Our starting design is a 77-residue minibinder that lays two helices against a bacterial DUF951 domain-containing protein. Every structure and binding effect here comes from computation, and none from measurement.

The target sequence is: MLPDLQMKDQLRLRKPHPCGSYEWTVIRLGADIGLECNGCKHKVMLTRRELMKRMKTNLSQKERENMNVPQVSEKDID

The starting binder is: NEDEPNESNDALEDRLYRVARRAYIAAKRKGPRYKGTVYRFFSRFAAFAWVDELSERNRRDANRLIREIRRFIRMIQ

Modelled complex:
Amino acid sequence: MLPDLQMKDQLRLRKPHPCGSYEWTVIRLGADIGLECNGCKHKVMLTRRELMKRMKTNLSQKERENMNVPQVSEKDID
Amino acid sequence: NEDEPNESNDALEDRLYRVARRAYIAAKRKGPRYKGTVYRFFSRFAAFAWVDELSERNRRDANRLIREIRRFIRMIQ
């Protein structure tokens, strides 16, 4: 499920790109999702189903959720 | 020539990842002229690296890609 995917979201995928990076930036939203590798800037297009299978964490969404936790003392939890 | 009939999907993906990474590093040392070729390898790599289950056809295609990448590395060294 990709319920809250947004432009420029930082995604960590389950397996690394050959340049060594796990992290990708959402550069296109639509029926297919465009991603750009943060390490080497290679661009791919995935269906939403393909992305759901490969994505480990939406880091941007996790950061948005972390900003809404009032009882945490603001230790960095990345 | 590199038939490994009992190679697991994980082992094959690791082999493919390693040769693709070698191509990236080797091409980067030669400057930007090979960037397009490496990106085409990366597009084909992505088709296999995130597959949870490989068919016999996909395994043959992945091994073919490995051979192509190794040939490319030899050519530019």
């Amino acid at each position: 499920m990709l319920p809250d995917l947004q432009m420029k979201d930082q995604l960590r995928l389950r397996k690394p790109h050959p340049c060594g990076s796990y992290e990708w930036t959402v550069i296109r939203l639509g029926a297919d999702i465009g991603l750009e590798c943060n390490g080497c800037k290679h661009k791919v297009m995935l269906t939403r189903r393909e992305l759901m299978k490969r994505m480990k964490t939406n880091l941007s969404q996790k950061e948005r959720e972390n900003m809404n936790v009032p009882q945490v003392s603001e230790k960095d939890i990345d | 020539n590199e038939d490994e009939p009992n190679e697991s999907n994980d082992a094959l993906e690791d082999r493919l990842y390693r040769v693709a990474r070698r191509a990236y590093i080797a091409a980067k040392r030669k400057g930007p002229r090979y960037k397009g070729t490496v990106y085409r390898f990366f597009s084909r790599f992505a088709a296999f690296a995130w597959v949870d289950e490989l068919s016999e056809r996909n395994r043959r295609d992945a091994n073919r890609l490995i051979r192509e990448i190794r040939r490319f590395i030899r050519m530019i060294q």

The binder's first helix follows a target loop running from P16 to C19, touching it through Y17, A20, R21 and Y24. Its second helix gathers Y39, F42, S43 and F45 around the target's P18, C40 and H42, and sets W50 on a neighboring, largely hydrophobic patch. This design begins as the current lead.

We start with A20->W, in the first helix, which is predicted to bind far worse. The alanine rests against the target's P18, whereas the tryptophan variant has no reliable placement. Probably there is too little room for a double ring.

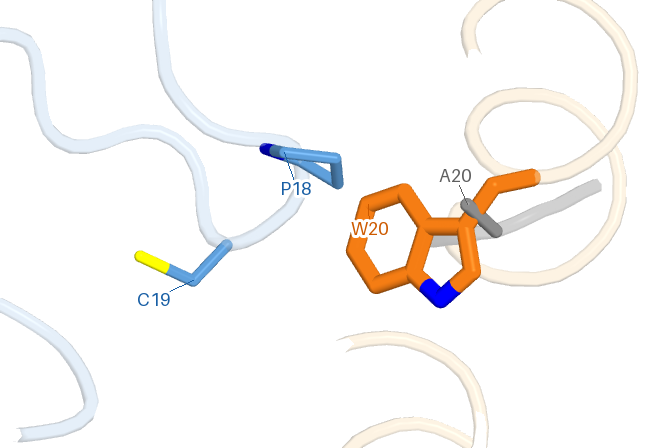
A20->W beside target P18 and C19, with the old side chain in gray, the new one in orange and target residues in blue. In every panel, a dashed line is a polar contact in that particular model; a bond that most other predictions lack is treated as absent in the text.

At the same position, A20->Y is also far inferior by the score. Tyrosine is smaller than tryptophan but still dwarfs the methyl group that meets target P18, and again no convincing complex forms. Alanine stays.

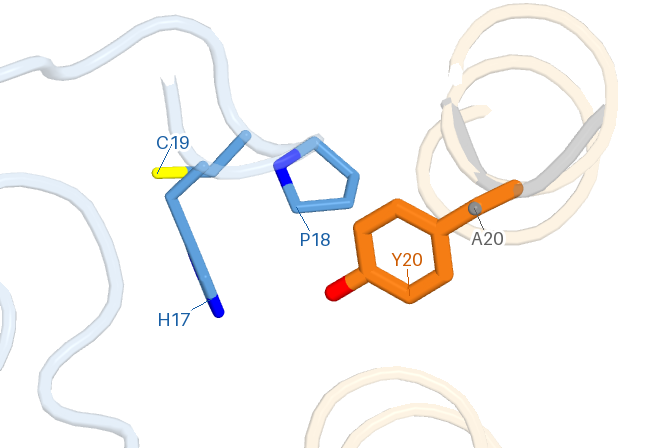
A20->Y, laid onto the earlier design's pose, with target H17, P18 and C19.

One turn along the helix, Y24->S makes the modelled interaction much weaker. The tyrosine lies against the target's C19, and with serine the binder's position becomes uncertain. Serine keeps a hydroxyl but lacks the ring and its reach, which suggests that covering this part of the loop matters.

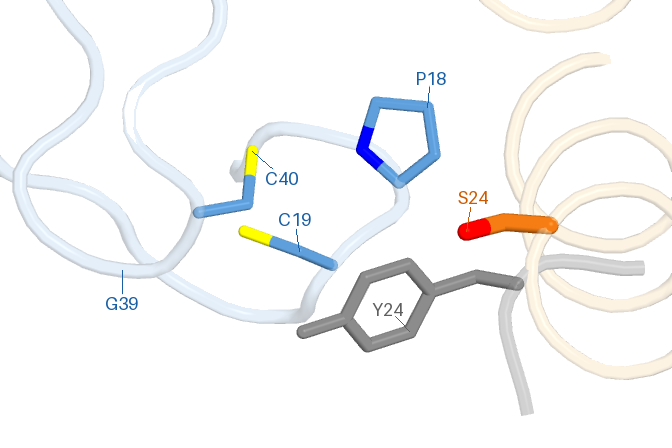
Y24->S with target P18, C19, G39 and C40.

In the second helix, we come to W50->Y, and the modelled interface improves. Tryptophan contacts the target's L13, W24, L46 and R54. Tyrosine keeps only L46 and R54, but adds a hydrogen bond from its backbone to R54. The smaller ring may let this end of the helix settle more comfortably. This candidate becomes the current lead.

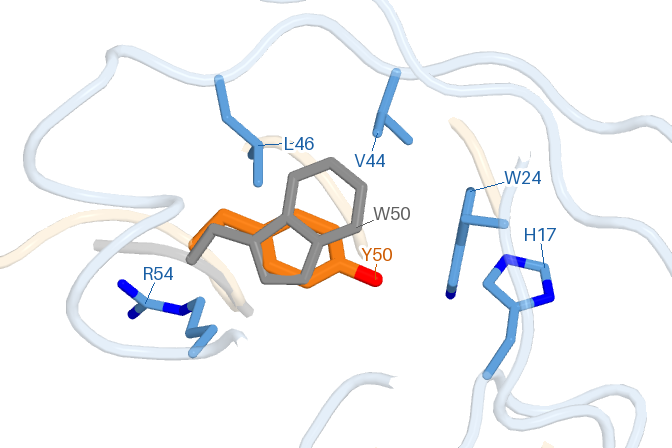
W50->Y, with the old binder laid onto the new pose, among target W24, V44, L46 and R54.

With Y50 in place, the candidate F42->Y is predicted to bind much worse. This phenylalanine of the second helix nestles among the target's H17, P18, C40 and H42, and adding a single hydroxyl leaves no dependable binding arrangement. Such an enclosed site may have trouble accepting the extra length and polarity.

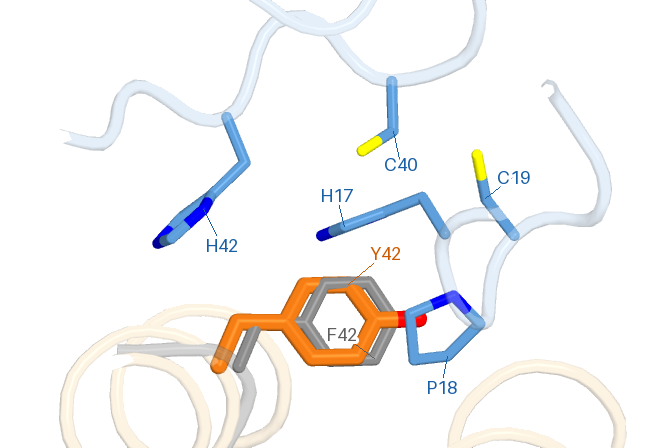
F42->Y among target H17, P18, C19, C40 and H42.

Back on the first helix, R21->V makes the modelled interface deteriorate sharply. Arginine leans on the target's P18 and donates hydrogen bonds to the backbone of P18 and C19. A short, branched valine side chain cannot supply those bonds, which may be why this variant cannot be placed with any certainty.

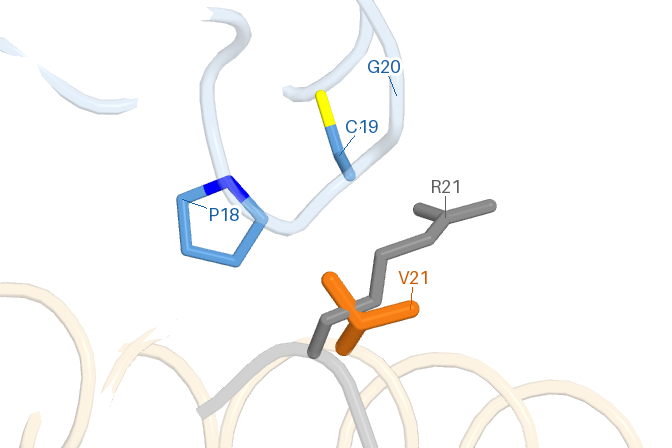
R21->V beside target P18, C19 and G20.

R21->L puts a longer hydrophobic group there, and it too is far inferior by the score. Leucine could mimic part of arginine's carbon chain, but offers the target's backbone no hydrogen bond donor. No trustworthy complex emerges, so hydrophobic bulk alone seems insufficient.

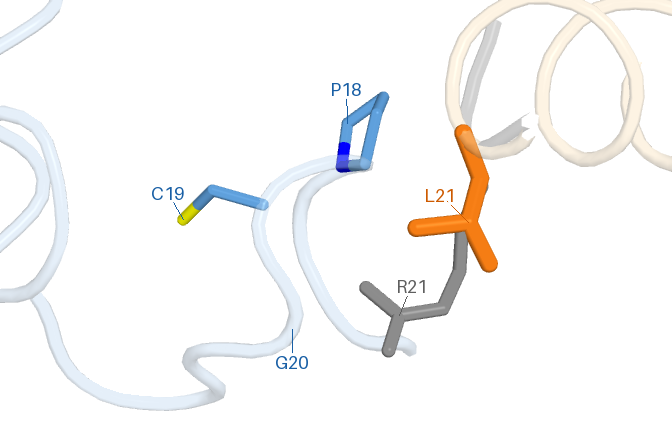
R21->L, laid onto the earlier design's pose, with target P18, C19 and G20.

With F42->S, the modelled interaction gets far weaker. Serine removes the ring that sits between the target's P18 and H42, and the binder no longer has a well-defined position. The likely cost is an unfilled space in the middle of the interface.

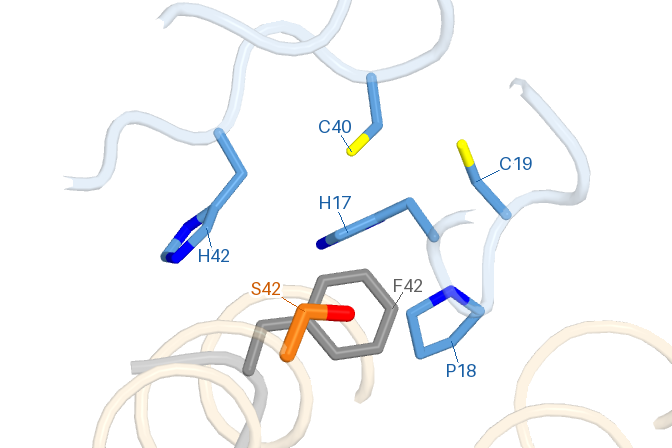
F42->S among target H17, P18, C19, C40 and H42.

The substitution R21->Q is predicted to bind worse than the current lead. Glutamine still touches target P18, but the hydrogen bonds to the loop's backbone disappear, as does the bond from the binder's Y50 to target R54. The penalty is milder than with valine or leucine, perhaps because a flexible polar side chain is a closer stand-in, even without arginine's reach. R21 is kept.

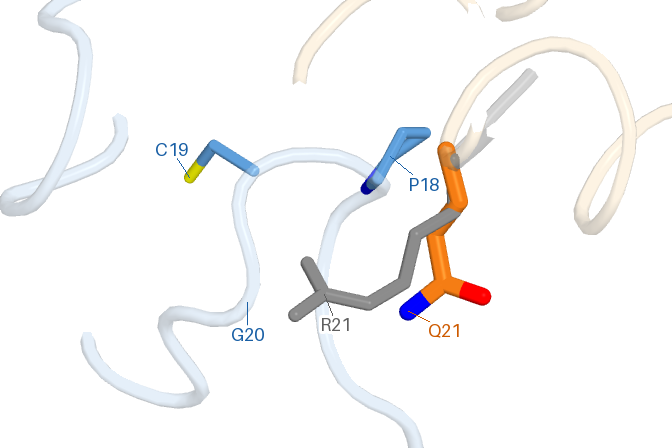
R21->Q beside target P18, C19 and G20.

In the binder's loop after the second helix, L54->P is far superior by the score. Neither leucine nor proline makes a lasting contact with the target, so local contacts don't explain this. Elsewhere, the binder's E13 gains a salt bridge to target K15, and its Y17 now meets target H17. Proline restricts the backbone and might favor a shape that presents the helices better. We carry P54 forward alongside Y50.

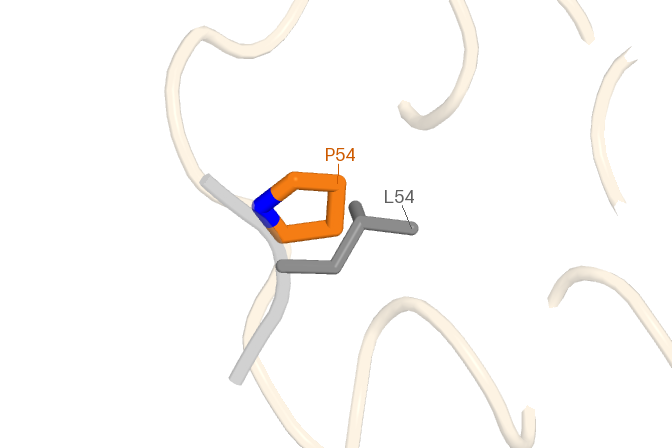
L54->P in the binder's loop, with no target residue near enough to be drawn.

In that same loop, V51->I leaves the modelled interaction essentially unchanged. Both side chains only graze the target's E50 and R54, so the extra carbon apparently has little to do. The current lead keeps valine.

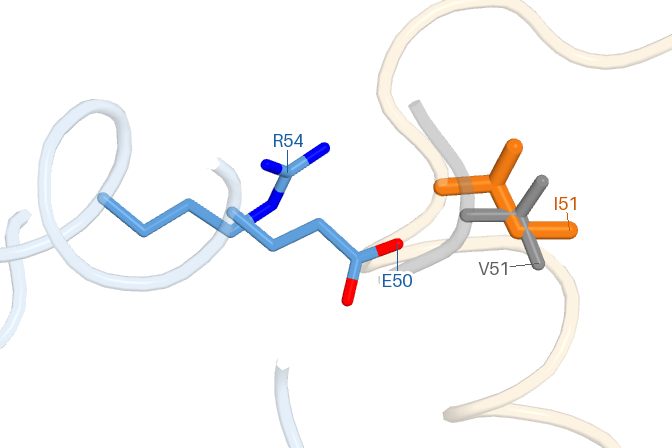
V51->I near target E50 and R54.

Now F42->Y returns, this time in the presence of P54, and once more the modelled interface deteriorates badly. Here we can inspect the contacts: tyrosine retains the target's H17, P18, C40 and H42, and even adds a hydrogen bond to the backbone of C19. Presumably that bond does not repay the cost of stripping water from the hydroxyl and fitting it in.

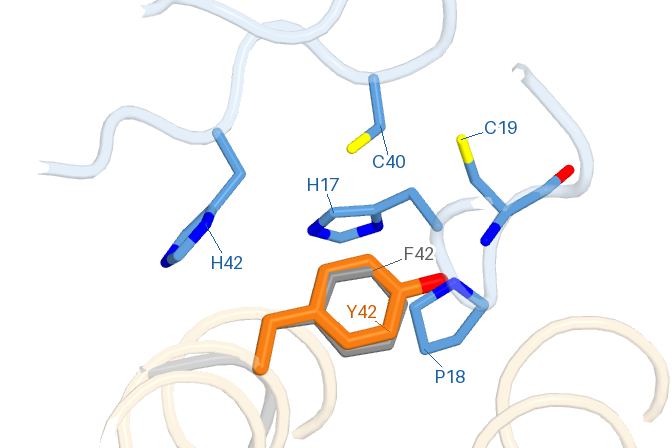
F42->Y in the P54 background, with target H17, P18, C19, C40 and H42.

The candidate A20->I is predicted to bind far worse. Like alanine, isoleucine touches target P18, but the binder shifts. Its Y17 gains a hydrogen bond to the backbone of target P16, and its Y24 reaches P18. Meanwhile the binder's E13 loses its salt bridge to target K15, and R21 and Y39 lose their bonds to the target backbone at C19 and C40, respectively. As with the aromatic substitutions, bulk here appears to keep the helix from seating closely.

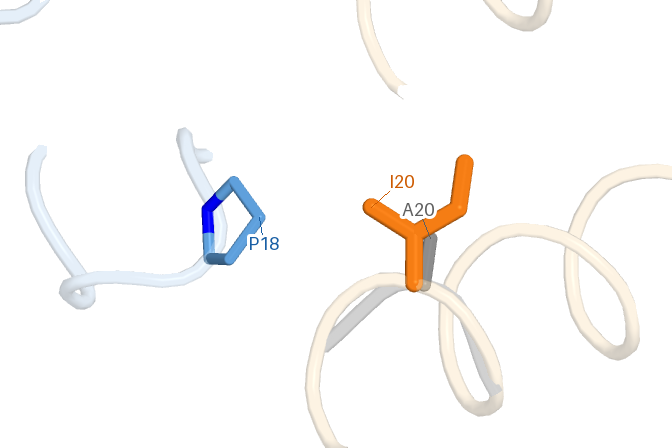
A20->I against target P18, with the old binder laid onto the new pose.

A turn earlier in that helix, Y17->R makes the modelled interaction stronger. Tyrosine lies over the target's P16, H17 and P18, while arginine runs along K15 and P16 and hydrogen bonds to the backbone of P16. This brings its positive charge near that of target K15, and the binder's E13 salt bridge and the bond from its Y39 to target C40 are both lost. The new packing and backbone bond may outweigh those costs. R17 joins the current lead.

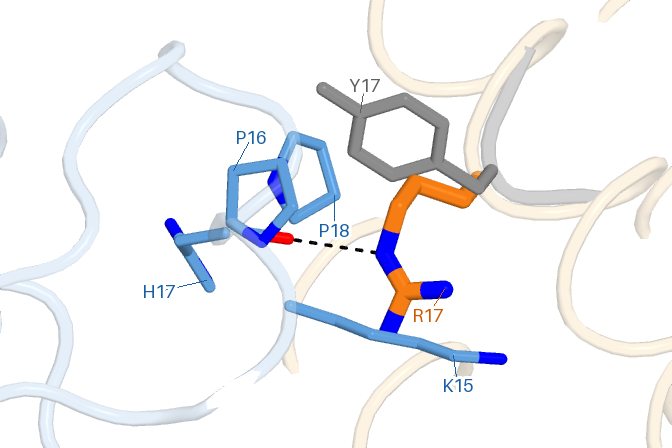
Y17->R alongside target K15, P16, H17 and P18.

E53->I, in the binder's loop, comes out about level by the score. Glutamate only brushes target R49, and isoleucine has no consistent partner. The binder's neighboring D52 gains a hydrogen bond from its backbone to target K53, with no clear net benefit, so E53 remains.

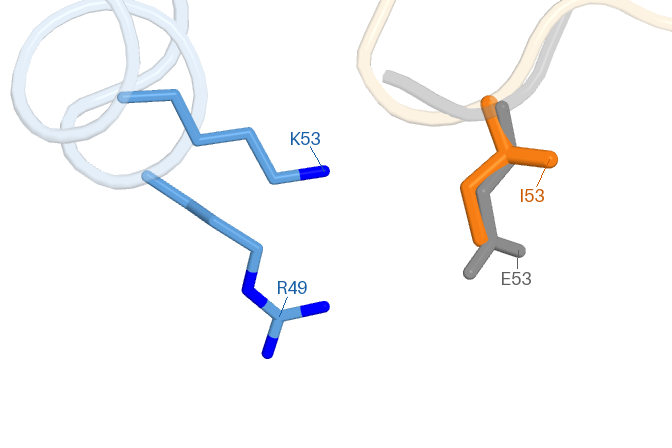
E53->I near target R49 and K53.

On the second helix, Y39->T is predicted to bind about as well as the current lead. Tyrosine rests on the target's H42, which threonine scarcely reaches. In this background, where its bond to target C40 is already gone, the tyrosine seems to contribute little. The substitution is not adopted.

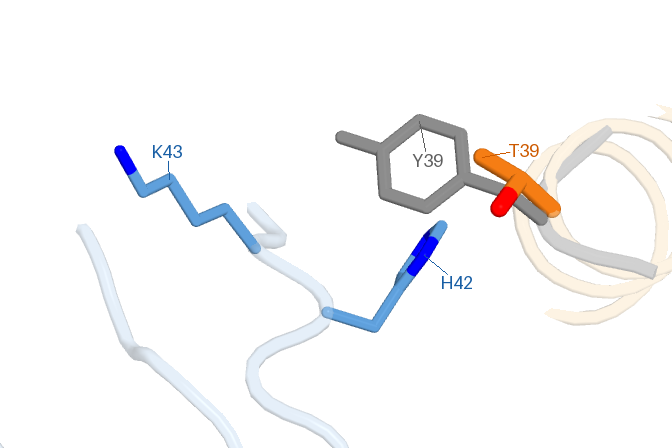
Y39->T beside target H42 and K43.

With S43->D, one turn further on, the modelled interface holds steady. Serine hydrogen bonds to target H42 through both backbone and side chain. Aspartate keeps just the side-chain bond, while the binder's Y39 regains its bond to the backbone of target C40. It looks like an even trade, and serine stays.

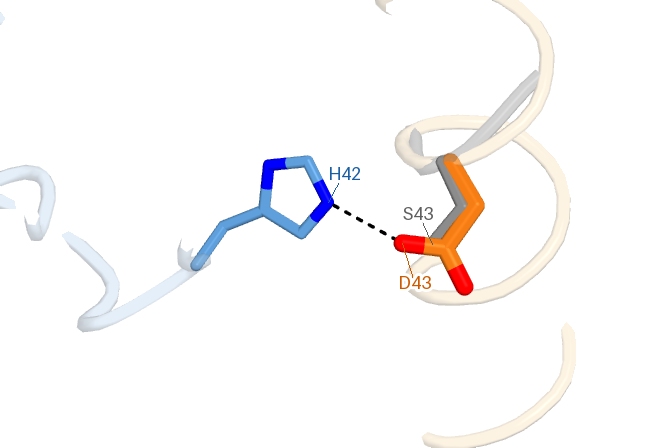
S43->D beside target H42.

The best design of the series therefore combines W50->Y, L54->P and Y17->R, and is predicted to bind far better than the start, with a confidently modelled interface.

Its sequence is: NEDEPNESNDALEDRLRRVARRAYIAAKRKGPRYKGTVYRFFSRFAAFAYVDEPSERNRRDANRLIREIRRFIRMIQ

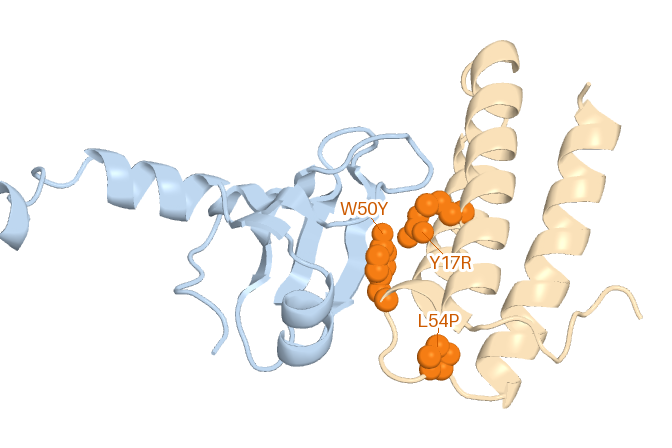
The whole final complex, with the target in pale blue, the binder in pale orange and side chains that differ from the start as orange spheres.

So what does this target want? The predictions favor a close fit around its loop from K15 to C19. On the binder, that means arginines at 17 and 21 to bond with the loop's backbone, a small alanine at 20 against target P18, a tyrosine at 24 over target C19, and a phenylalanine at 42 between target P18 and H42.

Further along the binder, they favor tyrosine over tryptophan at 50, where it ends up against target V44, L46 and R54, and proline at 54, which seems to act indirectly. The final model also has salt bridges from the binder's D14 to target K15 and from its D52 to target R49 and K53, though no candidate tests them directly. Binder positions 39, 43, 51 and 53 each tolerate the one substitution tried. What the predictions warn against is adding bulk at 20, replacing the arginine at 21, shrinking 24 or 42 to serine, and putting a hydroxyl on the ring at 42.